Sequence changes in a minibinder against a bacterial universal stress protein

The target was a universal stress protein from bacteria.

Target sequence: MKLLVATDLSDSASTMIERAQAIAKTLSAEVWLVHVVEPDPDIIGITTRPKSVRDTIAEKFHGEHRKLQALAEGMRNQGLKVTALLVQGTTAEKILHEASKLAVDMIVIGTPGRGAVYQLLVENVVKEILQQSPYPVLVIPRHGHTT

Starting binder sequence: MSLYMPGPPRKDGSRIDALFQPDPDDPDLVRVWLRLRAPGVSAGEDDPDAPEEEVKVSVAEAERLIDQVPENRRAIAKAALALLRQ

Backbone model:
């Protein structure tokens, strides 16, 4: 049984991860923890770009990779089988593409809004996934959290 | 938290989707929104003023709605439904 858990690596990701862990443990499911890096349109076709631009892009990608691995390791420490995937592309398209490749049983996504998916606070990415997904989708709202 | 259950595509390309949410006033109830998606309807054609059929159902009734999905997804969807109540 396979879950795809999509994360934006934000500070609120811990709430989504905790809830995804609960369902994954209940079902003895494997987790694919996915983050999609959207390319900057201004740097599309960057095979001819200066070295300083390449170094900045590589450093951002390495930073996001480290954050994703830290989240995955936290889930593994809870006894889950987790694979971390960092992919580039259009977020909704890549999430659905990876879900299809892996033949997942459910997608888990967070929303930065406070409301349910039928309210106007749902982001366009979440809306696109719900409208196109052939899989069940669990949507976890971000809680406004201050410490 | 919300559980979205896309229905299987029908032969005419339409599907019936269900959205499940906890009832804020009664933990034994689940809010269910059913929406028919016609063939060829794009993502942007959802009418925010169109009536979604909102129904408050028991957890057992919500589980029967989940039985409309392929069997390999029923267990995971029922576990997700149980988590909505937490």
């Amino acid at each position: 049984m396979k879950l795809l858990v999509a994360t934006d690596l934000s500070d609120s990701a811990s709430t989504m991860i905790e809830r995804a862990q609960a369902i994954a443990k209940t079902l003895s499911a494997e987790v694919w923890l996915v983050h999609v890096v959207e390319p900057d349109p201004d740097i599309i076709g960057i095979t001819t770009r200066p070295k300083s631009v390449r170094d900045t892009i590589a450093e951002k990608f390495h930073g996001e990779h480290r954050k994703l691995q830290a989240l995955a390791e936290g889930m593994r420490n809870q006894g889950l089988k987790v694979t971390a995937l960092l992919v580039q592309g259009t977020t909704a398209e890549k999430i659905l593409h990876e879900a299809s490749k892996l033949a997942v049983d459910m997608i888990v996504i967070g929303t930065p809004g406070r409301g349910a998916v039928y309210q106007l606070l749902v982001e366009n990415v979440v809306k696109e996934i719900l409208q196109q997904s052939p899989y069940p989708v669990l949507v976890i709202p971000r809680h406004g959290h201050t410490t | 938290m919300s559980l979205y259950m896309p229905g299987p595509p029908r032969k005419d390309g339409s599907r019936i989707d269900a959205l499940f949410q906890p009832d804020p006033d009664d933990p034994d109830l689940v809010r269910v929104w059913l929406r028919l998606r016609a063939p060829g309807v794009s993502a942007g054609e959802d009418d925010p003023d169109a009536p979604e059929e909102e129904v408050k159902v028991s957890v057992a009734e919500a589980e029967r709605l989940i039985d409309q999905v392929p069997e390999n997804r029923r267990a995971i969807a029922k576990a997700a439904l149980a988590l909505l109540r937490q």

All structures and binding outcomes described here came from computation, not from experiment.

Step 1 made the binder changes Arg15→His, Ala43→Val and Ala75→Tyr. Strand residue Arg15 had hydrogen-bonded to the backbone of target Leu130 and Gln131, while both alanines only grazed the target. The set was predicted to be harmful relative to the parent sequence (the best design so far) and was dropped. Tyr75 rested on target Met1 and Val43 remained marginal, but His15 made no lasting contact, perhaps lacking arginine's reach.

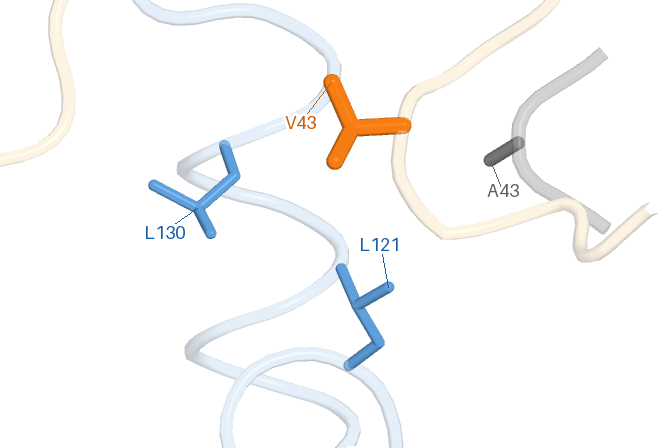
Ala43→Val near target Leu121 and Leu130, with the old binder overlaid on the new pose (old side chain gray, new orange, target blue). Throughout, dashed lines are the polar contacts of just the one model drawn; only those that persist from model to model count as bonds in the text.

Step 2 combined Pro6→Leu, Arg15→Met and Glu52→Thr. In the binder's loops, Pro6 had lain against target Ser133, Pro134 and Tyr135, and Glu52 had brushed target Tyr118. These changes were predicted to be harmful and were discarded. Leu6 shifted toward target Gln131 and Gln132, while Met15 and Thr52 held no contact. Methionine cannot donate arginine's hydrogen bonds, which may have contributed.

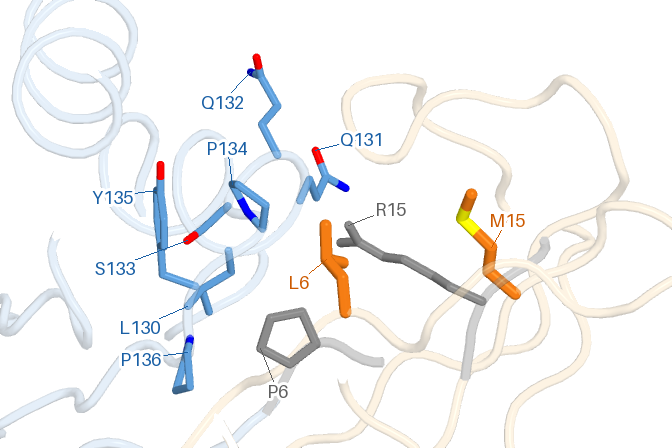
Pro6→Leu and Arg15→Met beside target Leu130 to Pro136.

Step 3 introduced Met1→His, Leu19→Phe and Asn72→Arg. Binder Met1 had packed against target Arg19, Leu138 and Ile140, binder Leu19 against target Val117 and Tyr118, and Asn72 had skimmed target Met1 and Asp105. The prediction was strongly harmful, so none was kept. The binder could not be placed reliably, leaving the cause unresolved, although rings may have fitted poorly where flexible aliphatic chains had been.

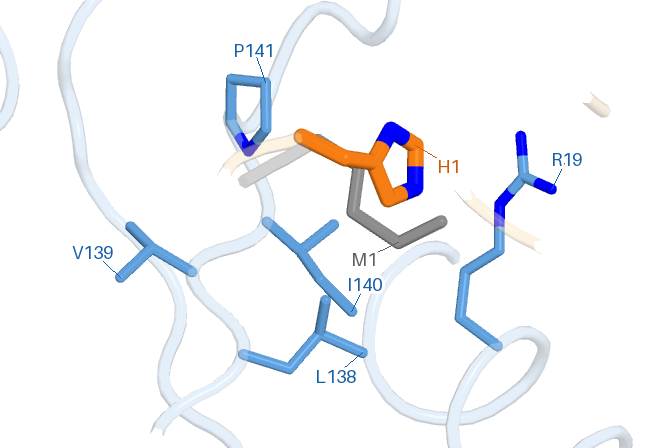
Met1→His with target Arg19, Leu138 and Ile140.

Step 4 comprised Gln21→Met, Ala75→Leu and Ile76→Pro. Binder Gln21 had touched target Ala116. In the binder's second helix, Ile76 had covered target Met1, Leu27, Asp105 and Met106, with Ala75 at the margin. The combination was predicted to be harmless but no improvement, and the parent sequence stayed. Met21 reached target Val117, Pro76 retained target Met1 and Met106, and Leu75 took up target Leu27, possibly compensating for the smaller proline.

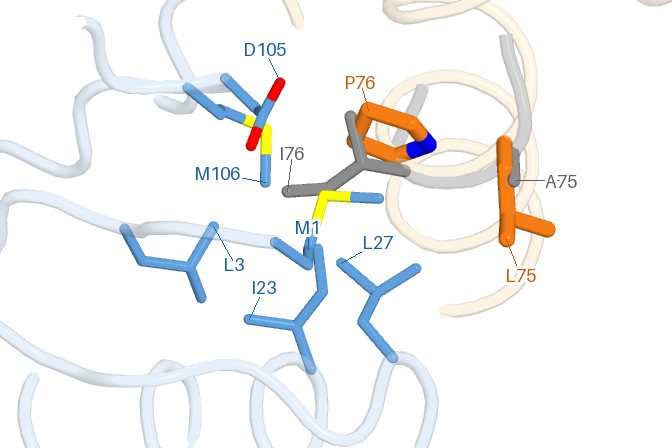
Ile76→Pro and Ala75→Leu facing target Met1, Leu27, Asp105 and Met106.

Step 5 placed Ser2→Pro and Leu3→Gly in the binder's first strand. Ser2 had paired backbone to backbone with target Val139, and Leu3 had leaned on target Leu138. Predicted to be severely harmful, the pair was rejected. No credible binding pose emerged. Proline lacks an amide hydrogen and glycine loosens strands, so the pairing with the target's strand probably failed.

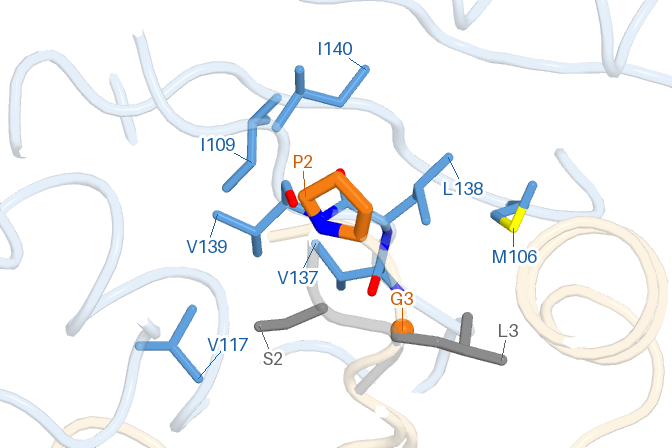
Ser2→Pro and Leu3→Gly, overlaid on the earlier pose beside target Val137 to Ile140.

Step 6 brought together Tyr4→Phe, Gly40→Ser and Asn72→Arg. Binder Tyr4 had packed on target Leu130 and Val137, hydrogen-bonding to the backbone of each. Gly40 had no contact, and Asn72 sat loosely near target Asp105. This set was predicted to be helpful and became the parent sequence. Phe4 gave up the hydroxyl bond to target Leu130 but preserved the packing and strand pairing, and Ser40 stayed clear. Arg72 formed a salt bridge with target Asp105 and a hydrogen bond to the backbone of target Ala103. That charge pairing was a plausible source of the gain, though it was not isolated.

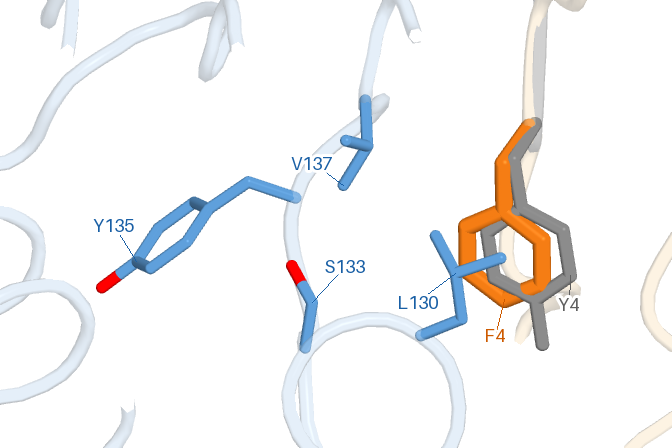
Tyr4→Phe among target Leu130, Ser133, Tyr135 and Val137.

Step 7 tested Met1→Gln, Arg15→Tyr and Gln21→Glu. Binder Met1 still spanned target Arg19, Leu138 and Ile140, Arg15 now bonded to the backbone of target Ser133, and Gln21 lay at the edge of target Val117 and Tyr118. The changes were set aside after proving very harmful in the prediction. Gln1 held only target Ile140, Tyr15 had no stable partner, and Glu21 remained peripheral. As with histidine earlier, a more polar residue at binder position 1 may have suited the hydrophobic patch poorly.

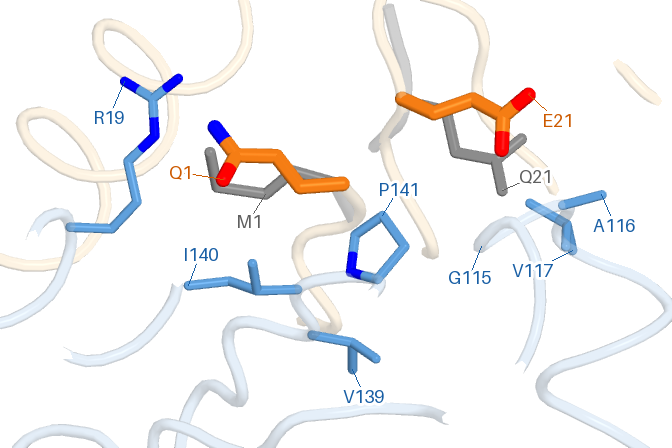
Met1→Gln and Gln21→Glu with target Arg19, Val117 and Ile140.

Step 8 paired Arg73→Trp with Ile76→Pro. Binder Arg73 had bonded to the backbone of target Pro134 and touched target Pro136, while Ile76 had contacted target Met1, Leu3, Leu27, Asp105 and Met106. The pair was predicted to be helpful and was carried forward. Trp73 spread across target Asp105, Pro134, Tyr135 and Pro136, whereas Pro76 kept only target Met1. Binder Arg72 also gained a bond to the backbone of target Val104. Aromatic rings pack well on prolines, but a repositioning of the helix by Pro76 could equally have mattered.

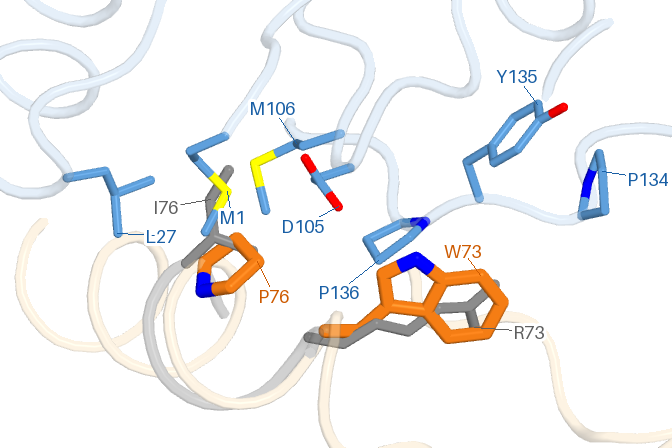
Ile76→Pro and Arg73→Trp with target Met1, Asp105 and Pro134 to Pro136.

Step 9 made Leu3→Arg, Arg37→Phe and Asp46→Gln. Binder Leu3 had lightly touched target Met106, Val137 and Leu138. Arg37 had rested on target Gln131, with Asp46 just reaching the same residue. A markedly harmful effect was predicted, and the parent sequence stood. The complex had no dependable pose. A charge beside the target's hydrophobic strand was one possible cause, and the loss of Arg37 another.

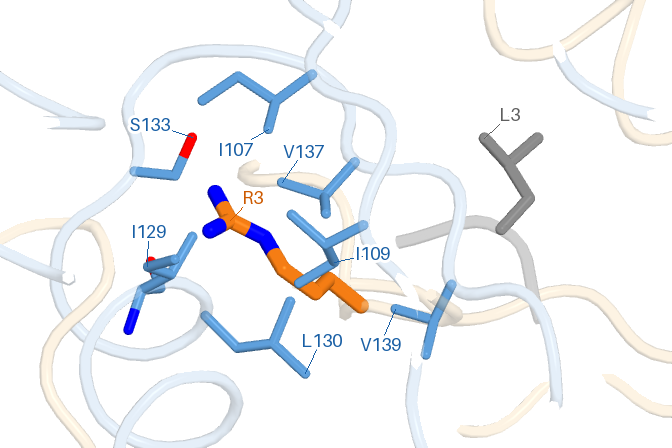
Leu3→Arg, overlaid on the earlier pose near target Leu130, Val137 and Val139.

Step 10 consisted of Gln21→Val and Arg72→Gly. Binder Gln21 had packed on target Val117, and Arg72 had engaged target Asp105 and the backbone of target Ala103 and Val104. The substitutions were predicted to be harmful and were not retained. Val21 lost contact, and Gly72 could form neither the salt bridge nor the side-chain hydrogen bonds. This agreed with a useful role for Arg72, although glycine may also have weakened the helix.

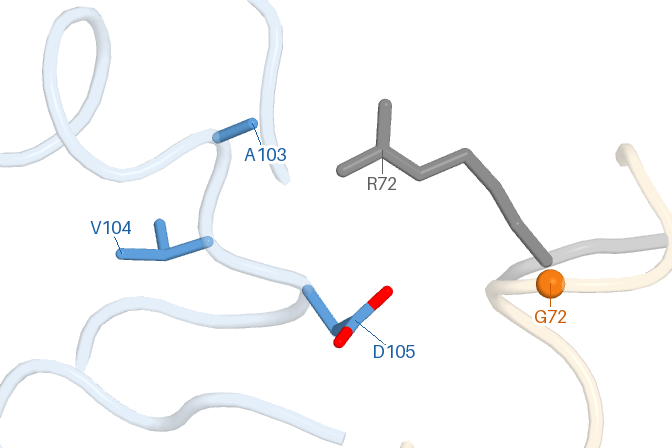
Arg72→Gly opposite target Ala103, Val104 and Asp105.

Step 11 exchanged two aromatic binder residues through Phe4→Met and Trp73→Glu. Phe4 had sat on target Leu130 and Val137, and Trp73 on target Asp105 and Pro134 to Pro136. The exchange was predicted to be harmless, without benefit, and was not adopted. Met4 reproduced the contacts of phenylalanine, while Glu73 kept only target Pro136. The broad tryptophan contact therefore seemed dispensable, which cautioned against crediting it alone for step 8.

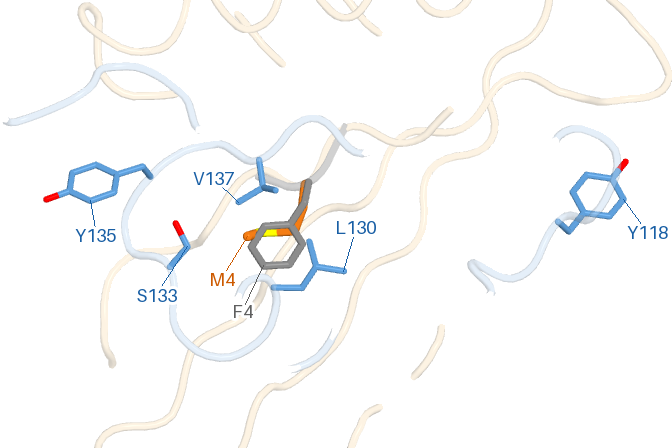
Phe4→Met near target Leu130 and Val137.

Step 12 combined Leu3→Ile and Pro76→Tyr. Binder Leu3 had grazed target Met106, Val137 and Leu138, and Pro76 had touched only target Met1. The variant, predicted to be highly harmful, was discarded. Ile3 lost target Met106. Tyr76 reached target Met1, Leu27, Asp105, Met106 and Pro136 and bonded to the Asp105 backbone, but binder Arg72 and Ala79 lost their contacts with target Val104 and Ile23, respectively. The bulky ring may have displaced the helix despite touching more of the target.

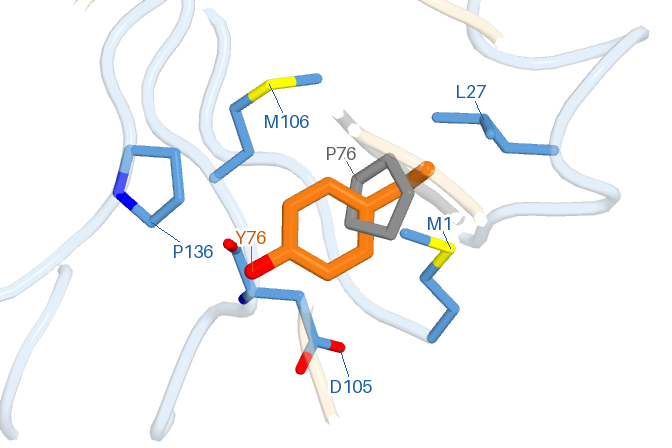
Pro76→Tyr among target Met1, Leu27, Asp105, Met106 and Pro136.

Step 13 altered binder loop positions with Asp46→Pro and Glu52→Asn. The old residues had just reached target Gln131 and Tyr118, respectively. The predicted effect was harmless but neutral, leaving the parent sequence in place. Neither replacement made a persistent contact, and the original contacts had probably contributed little.

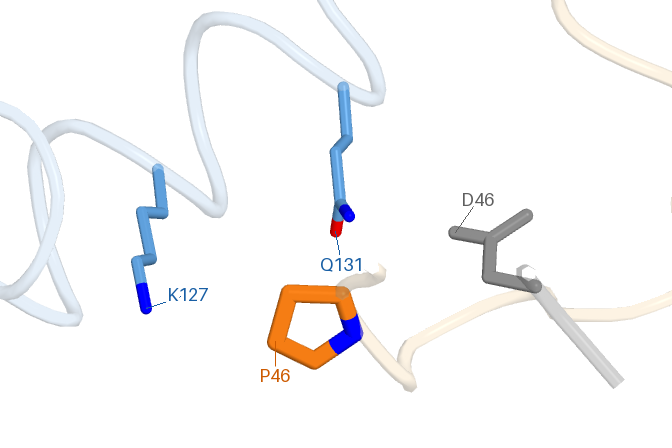
Asp46→Pro near target Lys127 and Gln131, with the old binder overlaid on the new pose.

Step 14 applied Pro6→Leu and Pro76→Asn. Binder Pro6 had packed against target Pro134 and Tyr135, and Pro76 against target Met1. Replacing both was predicted to be severely harmful, and the prolines stayed. No trustworthy pose was obtained. Leu6 had also accompanied the decline in step 2, and polar asparagine may have matched the largely nonpolar surface opposite position 76 poorly.

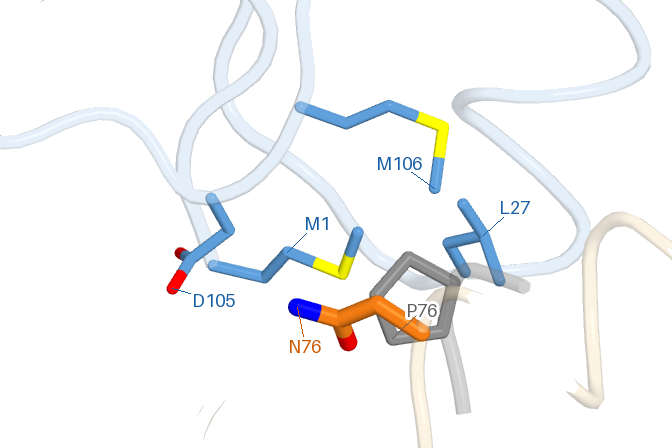
Pro76→Asn with target Met1, Leu27, Asp105 and Met106.

Step 15 joined Leu3→Ile to Arg35→Tyr. Binder Leu3 bordered target Met106, Val137 and Leu138, while Arg35, in the third strand, had no regular partner. The prediction classed the pair as harmful, and it was dropped. Tyr35 gained packing on target Leu121, but Ile3 again lost target Met106. Isoleucine's branching may have fitted less well, and so could also have contributed in step 12.

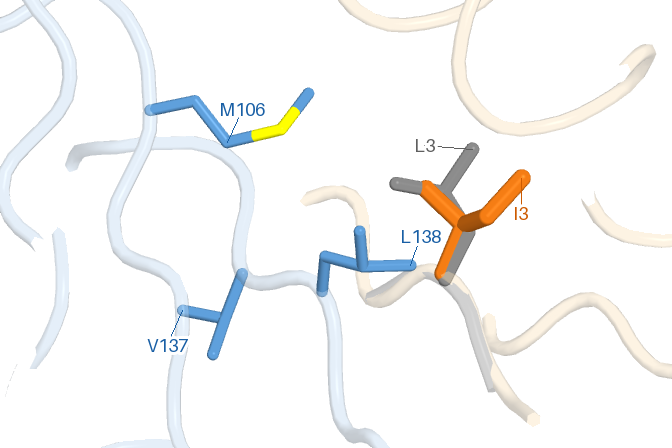
Leu3→Ile beside target Met106, Val137 and Leu138.

Step 16 introduced Gln21→Arg and Glu52→Pro. Binder Gln21 had lain on target Val117, and Glu52 had made glancing contact with target Tyr118. Together they were predicted to be helpful and entered the parent sequence. Arg21 stayed on target Val117, and Pro52 packed against target Tyr118, a ring contact that threonine and asparagine had not provided. Binder Trp33 gained target Leu121, and Arg35 bonded to the backbone of target Leu130. Binder Arg15 lost its bond to target Gln131, so that bond was apparently not essential.

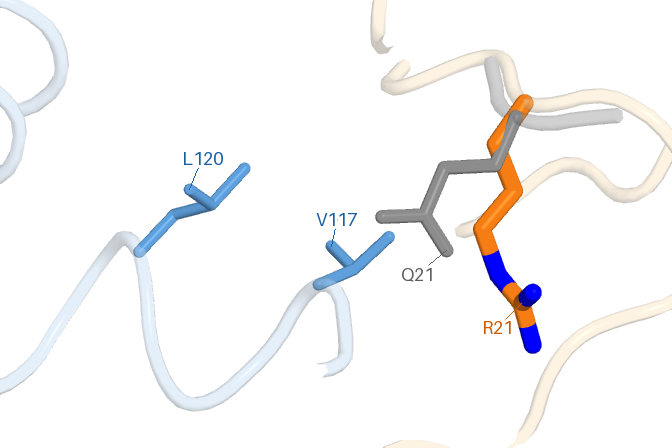
Gln21→Arg near target Val117 and Leu120.

Step 17 made Met5→Leu and Leu83→Pro. Binder Met5 had packed on target Pro136, and Leu83, late in the second helix, on target Arg19. The result was predicted to be strongly harmful and was rejected. Leu5 maintained its contact, but Pro83 scarcely reached target Arg19, and binder Arg35 and Arg37 lost bonds to target Leu130 and Ser133. Proline may have distorted the helix end, although Leu5 could not be excluded.

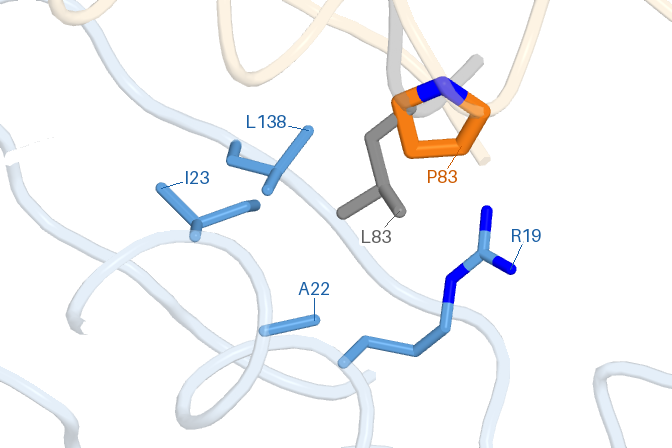
Leu83→Pro facing target Arg19, Ala22, Ile23 and Leu138.

Step 18 comprised Ser2→Ala, Glu53→Arg and Val59→Ala. Of these binder residues, only Ser2 had engaged the target, through backbone pairing with Val139. The set was predicted to be harmless, with no advantage, and was not kept. Ala2 preserved the pairing and the others remained out of contact, suggesting that position 2 mattered mainly for its backbone.

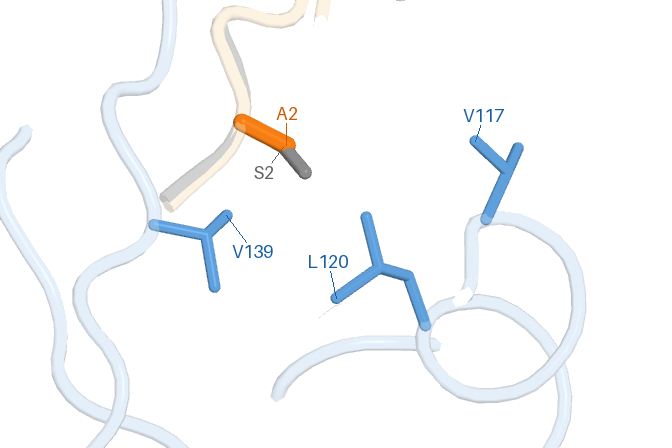
Ser2→Ala with target Val117, Leu120 and Val139.

The best design was that of step 16, carrying Tyr4→Phe, Gln21→Arg, Gly40→Ser, Glu52→Pro, Asn72→Arg, Arg73→Trp and Ile76→Pro. It was predicted to be a large improvement on the start, with a confidently modelled interface.

Final binder sequence: MSLFMPGPPRKDGSRIDALFRPDPDDPDLVRVWLRLRAPSVSAGEDDPDAPPEEVKVSVAEAERLIDQVPERWRAPAKAALALLRQ

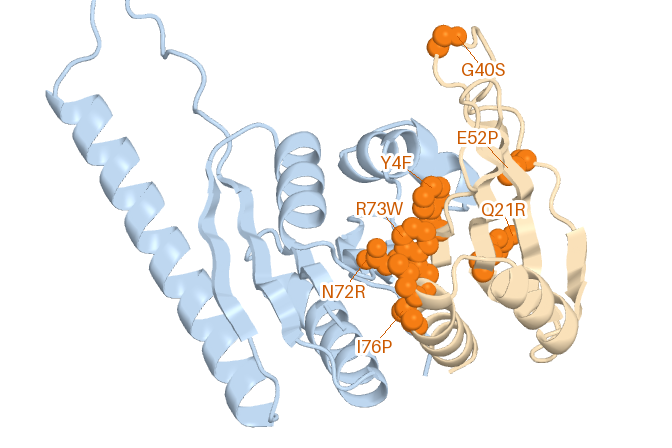
The final complex, with the target pale blue, the binder pale orange and side chains differing from the start as orange spheres.

Overall, the predictions favored a binder strand paired with target Val137 and Val139, with serine or alanine at binder position 2 and phenylalanine or methionine at position 4. Around it, they favored binder Met1 on target Leu138 and Ile140, leucine at position 3, and Pro6 against target Pro134 to Pro136. On one flank, the preferred design placed Trp33, Arg21 and Pro52 on target Val117, Leu121 and Tyr118, with Arg35 and Arg37 donating hydrogen bonds to the target backbone around Leu130 to Ser133. On the other, it set Arg72 against target Asp105, a compact proline at position 76 and leucine at position 83, while position 73 appeared more tolerant. The predictions disfavored sets containing polar residues at binder position 1, strand breakers at positions 2 and 3, tyrosine or asparagine at 76, or proline at 83, though none of these changes was tested alone.